Interviewer: The target is the F subunit of a vacuolar proton-transporting ATPase from Methanoplanus, possibly just one domain: MKTAVIGGREVAAGFALAGVSCTKVCTEIWEAKSALKEFAHRNDIGVILIENNYAEDMQKEIESLMQVRDSYPLIIAIPSYADKKW

The starting design is this minibinder: GLKEIIKELRSFVKAIKKSDDIKKIKALKKELQAYVDKFLAALDDPEFVAEIFDGDDDDVVDFLKGALRNLMLYVDILASPNGKKFREVIDDD

The two are predicted to dock like this:
């Protein structure tokens, strides 16, 4: 199954460099919500990665999908690079 | 050029995705991190940048740096303890 990513321009580009083929570049929250619906209905996507700043504004949508789904797709919020610590 | 660098980056990611051995995954992540760090440092060299971008735009360089850092974020997810569940679900793209 494939990986999808929903996020800003740099997140989408970085994941595309890594070979992630299902990418949605978002500038507004409605774009992220639309992409989530689209990707969640595809049967060839097993993981949806959502940049945290979008995921925070669509928690109800994410939770609703996880409650009614059979564990797939996995929906994972990812930190923005600015939030990453080492 | 840039195309060869992208192929190399993707080769590392594919090897990580296919591995079942956490020791091998951690070693591959280290090698990839070293490669990305060298590329990031090279992007601070105007001669290198001019070579790969043909007369260059600072915005393009900053964008690529951001993209490279996010590539490592994806690799961190793949290599994490929770990444086993993730690697078990995904195929090669």
């Amino acid at each position: 199954m494939k990986t999808a990513v929903i996020g800003g321009r740099e997140v989408a580009a970085g994941f595309a460099l890594a070979g992630v083929s299902c990418t949605k570049v978002c500038t507004e929250i409605w774009e992220a919500k639309s992409a989530l619906k689209e990707f969640a209905h595809r049967n060839d996507i097993g993981v949806i990665l959502i940049e945290n700043n979008y995921a925070e504004d669509m928690q109800k949508e994410i939770e609703s999908l996880m409650q009614v789904r059979d564990s797939y797709p996995l929906i994972i919020a990812i930190p923005s690079y600015a939030d990453k610590k080492w | 050029g840039l195309k060869e660098i992208i192929k190399e980056l993707r080769s590392f990611v594919k090897a990580i995705k296919k591995s079942d051995d956490i020791k091998k995954i951690k070693a591959l992540k280290k090698e990839l991190q070293a490669y990305v760090d060298k590329f990031l440092a090279a992007l601070d060299d105007p001669e290198f940048v001019a070579e790969i971008f043909d007369g260059d735009d600072d915005d393009v360089v900053d964008f690529l740096k951001g993209a490279l850092r996010n590539l490592m974020l994806y690799v961190d997810i793949l290599a994490s303890p929770n990444g086993k569940k993730f690697r078990e679900v995904i195929d090669d793209d």

How does it sit?

Designer: The binder's fourth helix lies along the target helix spanning Arg9 to Ala18, with its first helix alongside. Its fifth helix and tail reach the target's strands and Met1. Every structure and effect on binding here comes from computation, with nothing measured.

Interviewer: Take the binder mutations phenylalanine 63 to leucine, arginine 69 to glutamine and valine 89 to lysine. On the target, Phe63 touches Arg9, Glu10 and Ala13; Arg69 touches Tyr81; and Val89 touches Met1, Gly46, Val47 and Tyr72. Upgrade or downgrade?

Designer: A predicted downgrade. Leu63 keeps those neighbours and Gln69 hydrogen-bonds to Tyr81, but Lys89 shifts to the target's Ser71 and Leu74. A charge may suit its largely nonpolar site poorly.

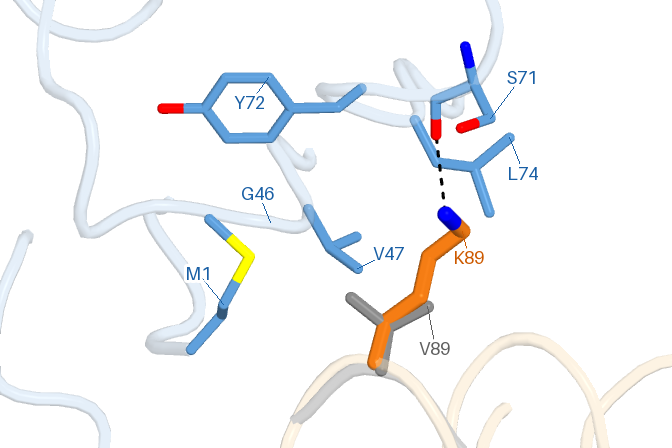
Valine 89 to lysine near the target's Met1, Val47, Ser71 and Leu74, with the old side chain gray, the new one orange and target residues blue. Throughout, dashed lines are the polar contacts of just the one model drawn; the text goes by what most predictions agree on, which may be fewer bonds.

Interviewer: Isoleucine 90 grazes the target's Met1, Thr3 and Val47. What does mutating it to proline do to the complex?

Designer: It is predicted to weaken it. Pro90 touches only Met1, and the binder's Val89 loses Gly46 and Tyr72. Proline's rigid backbone may pull its neighbour out of position.

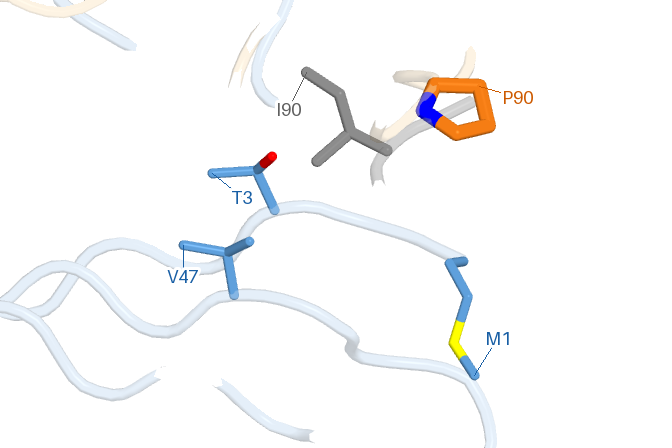
Isoleucine 90 to proline, with the target's Met1, Thr3 and Val47.

Interviewer: Next come alanine 67 to glycine and valine 89 to glycine, at the target's Ala13 and Val47 respectively. Would dropping this mutant mean missing a better binder?

Designer: No, predicted binding falls sharply, and no reliable arrangement emerges. Glycines remove packing surface and loosen helices, which could hurt at either site.

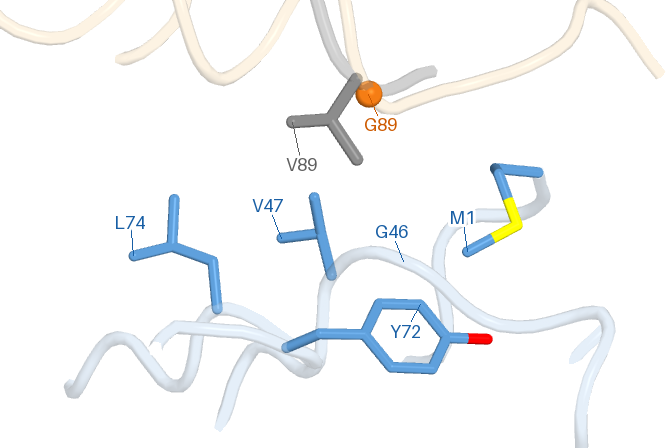
Valine 89 to glycine, with the target's Met1, Gly46, Val47 and Tyr72.

Interviewer: Does valine 89 to isoleucine alone, at that same target patch, make the binder stickier?

Designer: It is modelled as about equally sticky, so the valine stays. Ile89 gains the target's Leu74 but loses Met1, apparently an even trade.

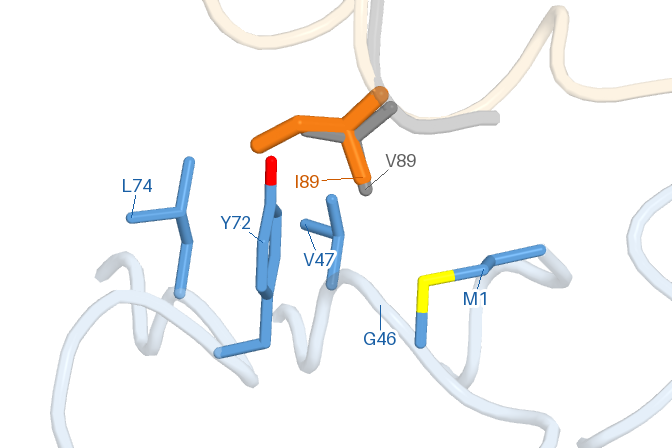
Valine 89 to isoleucine, with the target's Met1, Val47, Tyr72 and Leu74.

Interviewer: Consider aspartate 62 to serine, tyrosine 74 to histidine and isoleucine 77 to valine. Asp62 brushes the target's Glu10, Tyr74 lies against Phe15, Ala18, Val20 and Leu49, and Ile77 meets Ile78. Up or down?

Designer: Far down in the prediction, with no dependable placement. I suspect the smaller, more polar histidine in that greasy hollow, though the mutations aren't separated.

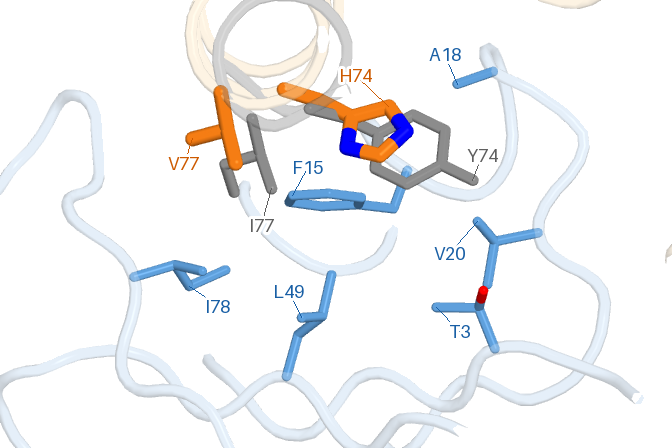
Tyrosine 74 to histidine and isoleucine 77 to valine, with the target's Phe15, Val20, Leu49 and Ile78.

Interviewer: Leucine 73 rests on the target's Pro79. How does changing it to valine affect the complex?

Designer: It strengthens the modelled complex, and this becomes the working design. Val73 keeps Pro79 and adds Tyr81, perhaps because a shorter side chain lets that part of the target come closer.

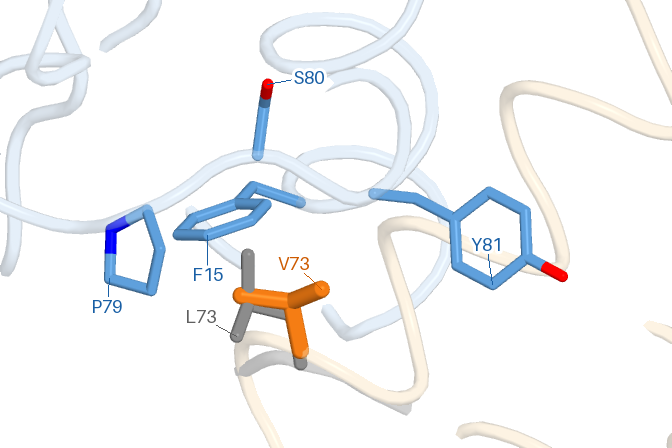
Leucine 73 to valine, with the target's Phe15, Pro79 and Tyr81.

Interviewer: Now arginine 10 to histidine, phenylalanine 63 to lysine and leucine 64 to phenylalanine. Arg10 hydrogen-bonds to the target backbone at Ala16 and Leu17, Phe63 covers Arg9, Glu10 and Ala13, and Leu64 skims Leu17. Would I miss anything by skipping it?

Designer: No, expected binding is far poorer, and the placement is uncertain. Histidine may be too short for arginine's hydrogen bonds, and lysine could repel the target's Arg9.

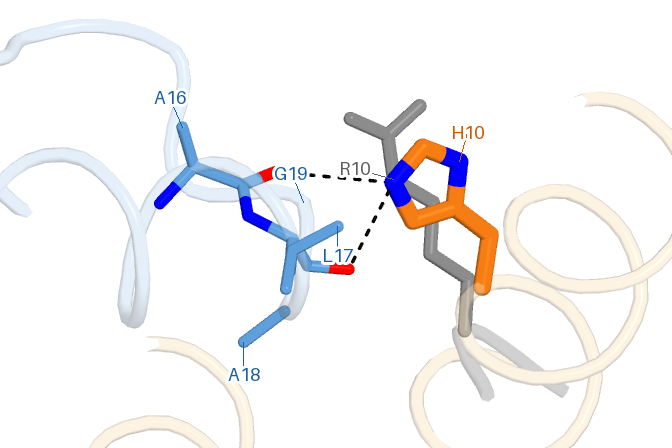
Arginine 10 to histidine, with the target's Ala16, Leu17, Ala18 and Gly19.

Interviewer: Glutamate 51 has no lasting target contact. Is glutamate 51 to aspartate stickier?

Designer: About the same by prediction, and it isn't kept. Asp51 also stays clear of the interface.

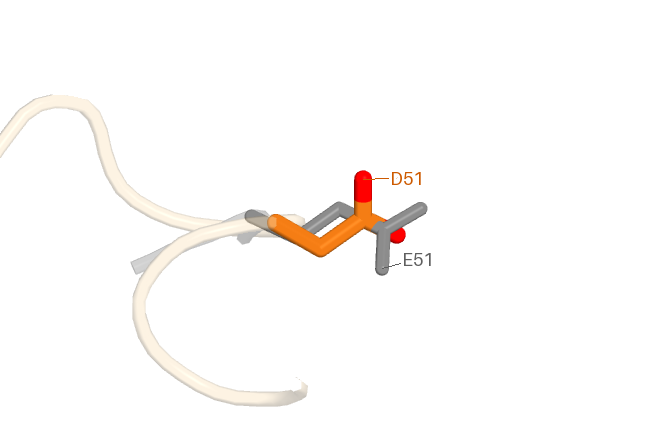
Glutamate 51 to aspartate, with no target residue near enough to draw.

Interviewer: And phenylalanine 63 to leucine by itself, against the target's Arg9, Glu10 and Ala13? Upgrade or downgrade?

Designer: A sideways move in the model, so Phe63 remains. Leucine loses Ala13 but still covers the other two. The ring seems dispensable, which points toward positions 69 or 89 for the first mutant's decline.

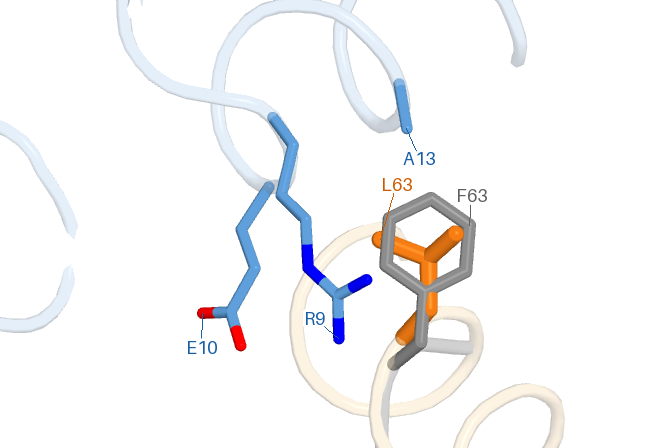
Phenylalanine 63 to leucine, with the target's Arg9, Glu10 and Ala13.

Interviewer: What do leucine 64 to valine and tyrosine 74 to serine do? Those residues sit at the edge of the target's Leu17 and in its Phe15 hollow, respectively.

Designer: They weaken predicted binding. Val64 makes no consistent contact. Ser74 keeps Phe15 and hydrogen-bonds to the target's Gly14 backbone, but loses Ala18, Val20 and Leu49, while the binder's Arg10 loses its hydrogen bonds. The new bond probably cannot repay all that.

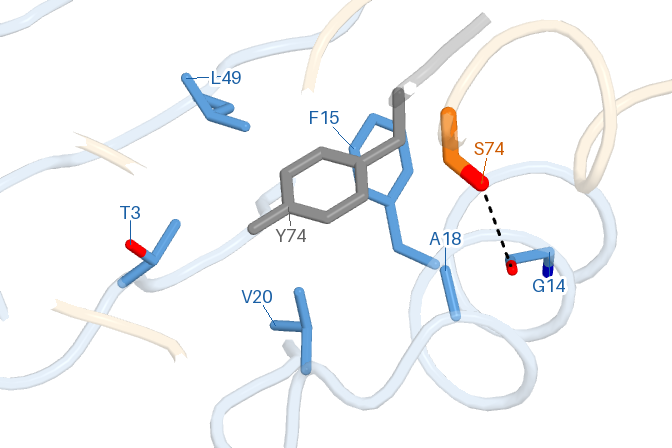
Tyrosine 74 to serine, with the target's Gly14, Phe15, Ala18, Val20 and Leu49.

Interviewer: Then leucine 64 to methionine, alanine 67 to methionine and phenylalanine 86 to tyrosine. Leu64 is marginal, Ala67 faces the target's Ala13, and Phe86 covers Val47, Leu49 and Ile76. Would omitting it cost me a better binder?

Designer: No, computed binding declines. Met64 is out of contact and Met67 adds Leu17, but Tyr86 retains only Ile76. Its hydroxyl may be unwelcome on those nonpolar strands.

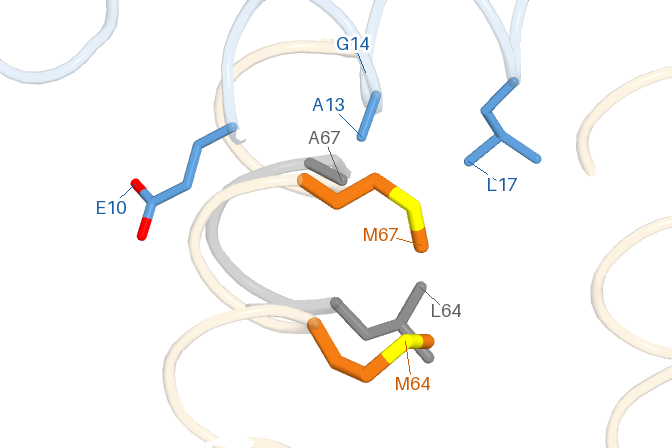
Alanine 67 and leucine 64 to methionine, with the target's Ala13, Gly14 and Leu17.

Interviewer: Are arginine 10 to tyrosine, valine 89 to leucine and aspartate 92 to histidine stickier together? Arg10 holds the target backbone, Val89 touches Gly46, Val47 and Tyr72, and Asp92 is free.

Designer: Much less sticky, the model says. Tyr10 lies on the target's Ala18 and Gly19 without the hydrogen bonds, a likely cost. Leu89 touches Val47 and Leu74, and His92 stays free.

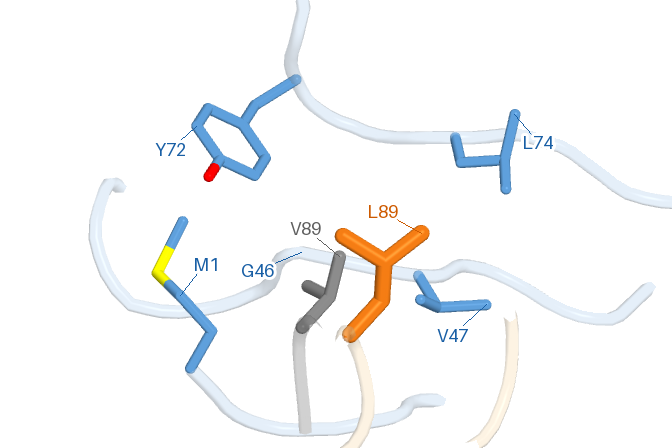
Valine 89 to leucine, with the target's Gly46, Val47, Tyr72 and Leu74.

Interviewer: Take glycine 66 to histidine, alanine 67 to valine and aspartate 91 to methionine. Gly66 skims the target's Glu10, Ala67 meets Ala13, and Asp91 hydrogen-bonds to Met1. Upgrade or downgrade?

Designer: A large predicted downgrade. His66 bonds to the target's Tyr81 and Val67 adds Gly14 and Leu17, but Met91 lets go of Met1, and the binder's Asn70 loses Glu10 and its bond to Tyr81. Added bulk may displace better contacts.

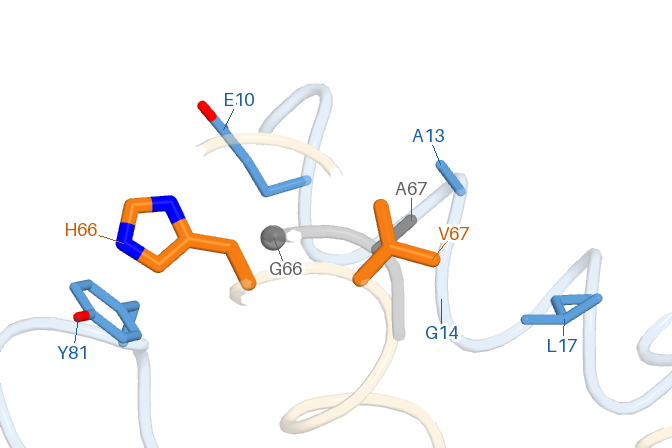
Alanine 67 to valine and glycine 66 to histidine, with the target's Glu10, Ala13, Leu17 and Tyr81.

Interviewer: What about leucine 40 to isoleucine, leucine 71 to alanine and valine 89 to isoleucine? Leu40 is off the interface, Leu71 touches the target's Gly14, Leu17 and Ala18, and Val89 sits by Val47.

Designer: They strengthen the predicted complex and all join the working design. Ala71 touches only Gly14, the binder's Leu9 reaches Leu17 and Ala18, and Ile89 gains Leu74 and a backbone bond to Met1 while losing Val47. Since Ile89 was neutral earlier, a closer fit around Ala71 is plausible, though not isolated.

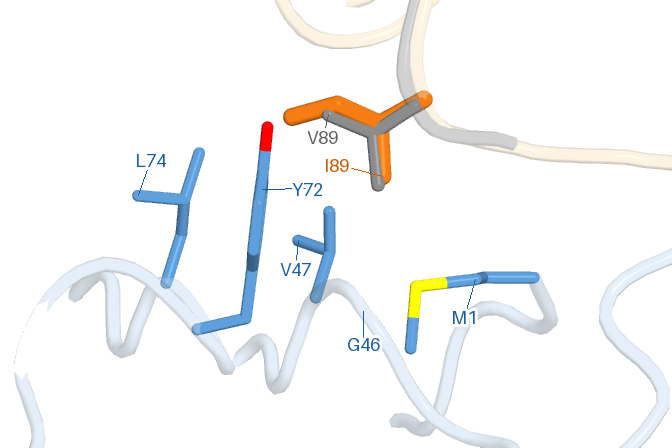
Valine 89 to isoleucine, with the target's Met1, Gly46, Tyr72 and Leu74.

Interviewer: Neither leucine 32 nor asparagine 82 holds the target. If I discard leucine 32 to phenylalanine with asparagine 82 to glutamine, do I miss a better binder?

Designer: Yes, it is predicted to bind better, and both carry forward. Phe32 stays away and Gln82 only grazes the target's Ile76. Contacts shift elsewhere too, but don't clearly explain the gain.

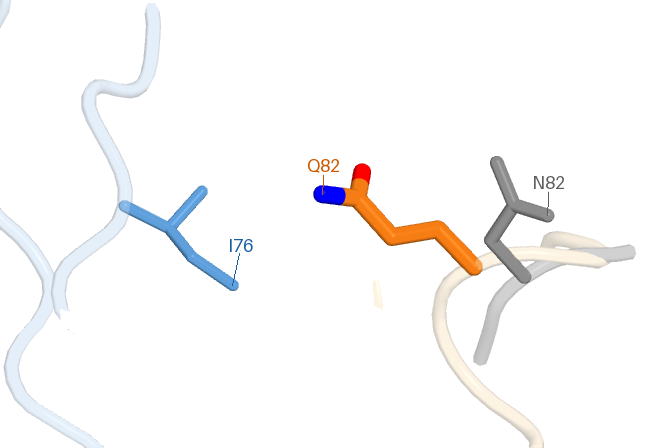
Asparagine 82 to glutamine, with the target's Ile76.

Interviewer: Do isoleucine 77 to leucine and phenylalanine 86 to isoleucine add stickiness? Ile77 meets the target's Ile78, and Phe86 spans Val47, Leu49, Leu74 and Ile76.

Designer: Yes, in the prediction, and both are kept. Leu77 moves onto Leu49, Ile86 holds Val47 and Ile76, and the binder's Gln82 settles against Ile76. The pair may share this nonpolar surface more snugly.

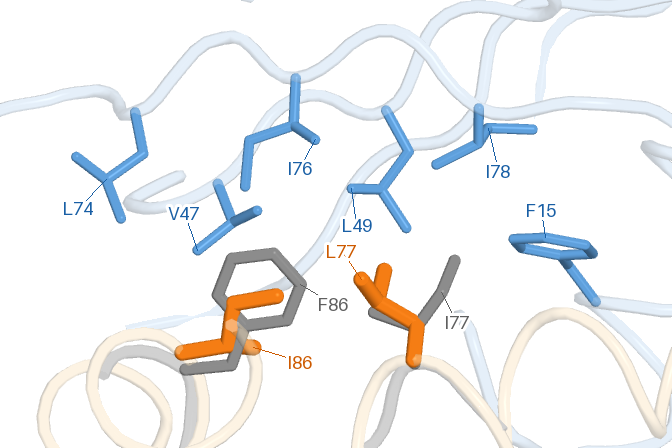
Phenylalanine 86 to isoleucine and isoleucine 77 to leucine, with the target's Val47, Leu49, Ile76 and Ile78.

Interviewer: Next, valine 73 to serine and lysine 85 to arginine. Val73 now touches the target's Phe15, Tyr81, Lys84 and Trp86, and Lys85 touches Leu74. Up or down?

Designer: Steeply down, as modelled. Arg85 keeps Leu74, but Ser73 keeps only Phe15, and the binder's Asp76 loses Lys84 and Trp86. Serine is probably too small and polar to gather the target's tail.

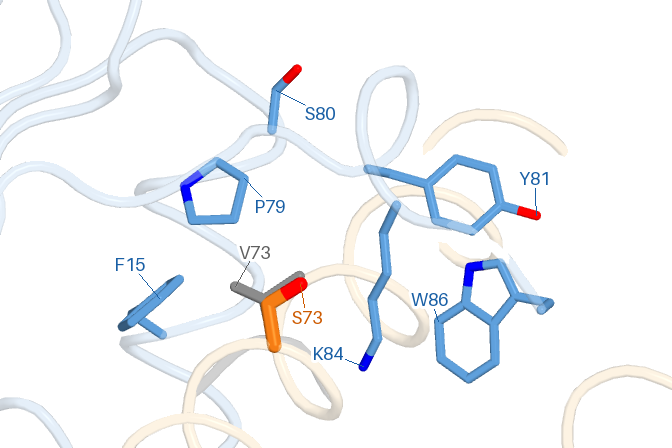
Valine 73 to serine, with the target's Phe15, Tyr81, Lys84 and Trp86.

Interviewer: What do alanine 67 to phenylalanine and asparagine 70 to tyrosine do? Ala67 faces the target's Ala13, while Asn70 touches Glu10 and Val11 and bonds to Tyr81's backbone.

Designer: They greatly weaken predicted binding. Phe67 adds the target's Glu10 and Gly14, and Tyr70 bonds to the backbone from Pro79 to Tyr81. Yet the binder's Phe63 loses Ala13 and its Ala71 loses Gly14, suggesting the rings wedge the helices apart.

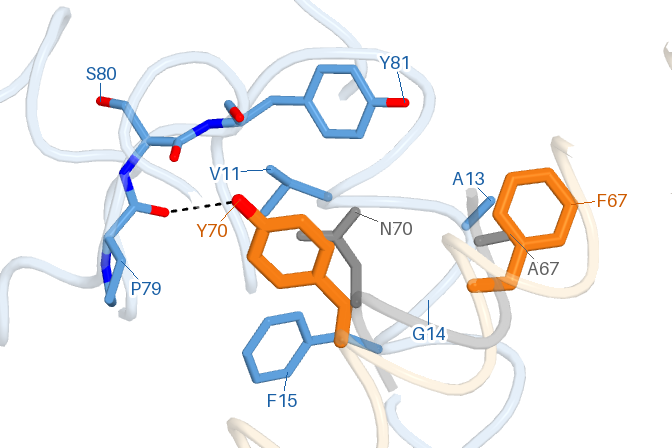
Asparagine 70 to tyrosine and alanine 67 to phenylalanine, with the target's Ala13, Gly14, Pro79 and Tyr81.

Interviewer: Which design comes out best?

Designer: The working design with Phe32, Ile40, Ala71, Val73, Leu77, Gln82, Ile86 and Ile89. It has a confidently modelled interface and far better predicted binding than the start: GLKEIIKELRSFVKAIKKSDDIKKIKALKKEFQAYVDKFIAALDDPEFVAEIFDGDDDDVVDFLKGALRNAMVYVDLLASPQGKKIREIIDDD

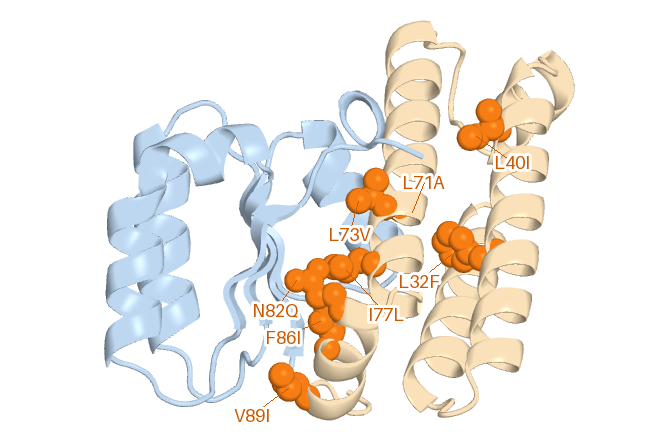
The whole final complex, with the target pale blue, the binder pale orange and side chains that differ from the start as orange spheres.

Interviewer: So what does this target want?

Designer: The predictions favor alanines at binder positions 67 and 71, close against the target's Ala13 and Gly14. They favor Tyr74 in the Phe15 hollow, a compact valine at 73 against the target's tail, and aliphatic side chains at 77, 86 and 89 on its strands. Phenylalanine or leucine serves at 63. The binder's Arg10, Asn70 and Asp91 bond to target backbone, and its Asp76 pairs with the target's Lys84.

They disfavor proline at 90 and, with the caution that these came in combinations, bulk at 66, 67 and 70, glycine at 67 or 89, lysine at 89, smaller polar residues at 73 or 74, and replacing Arg10.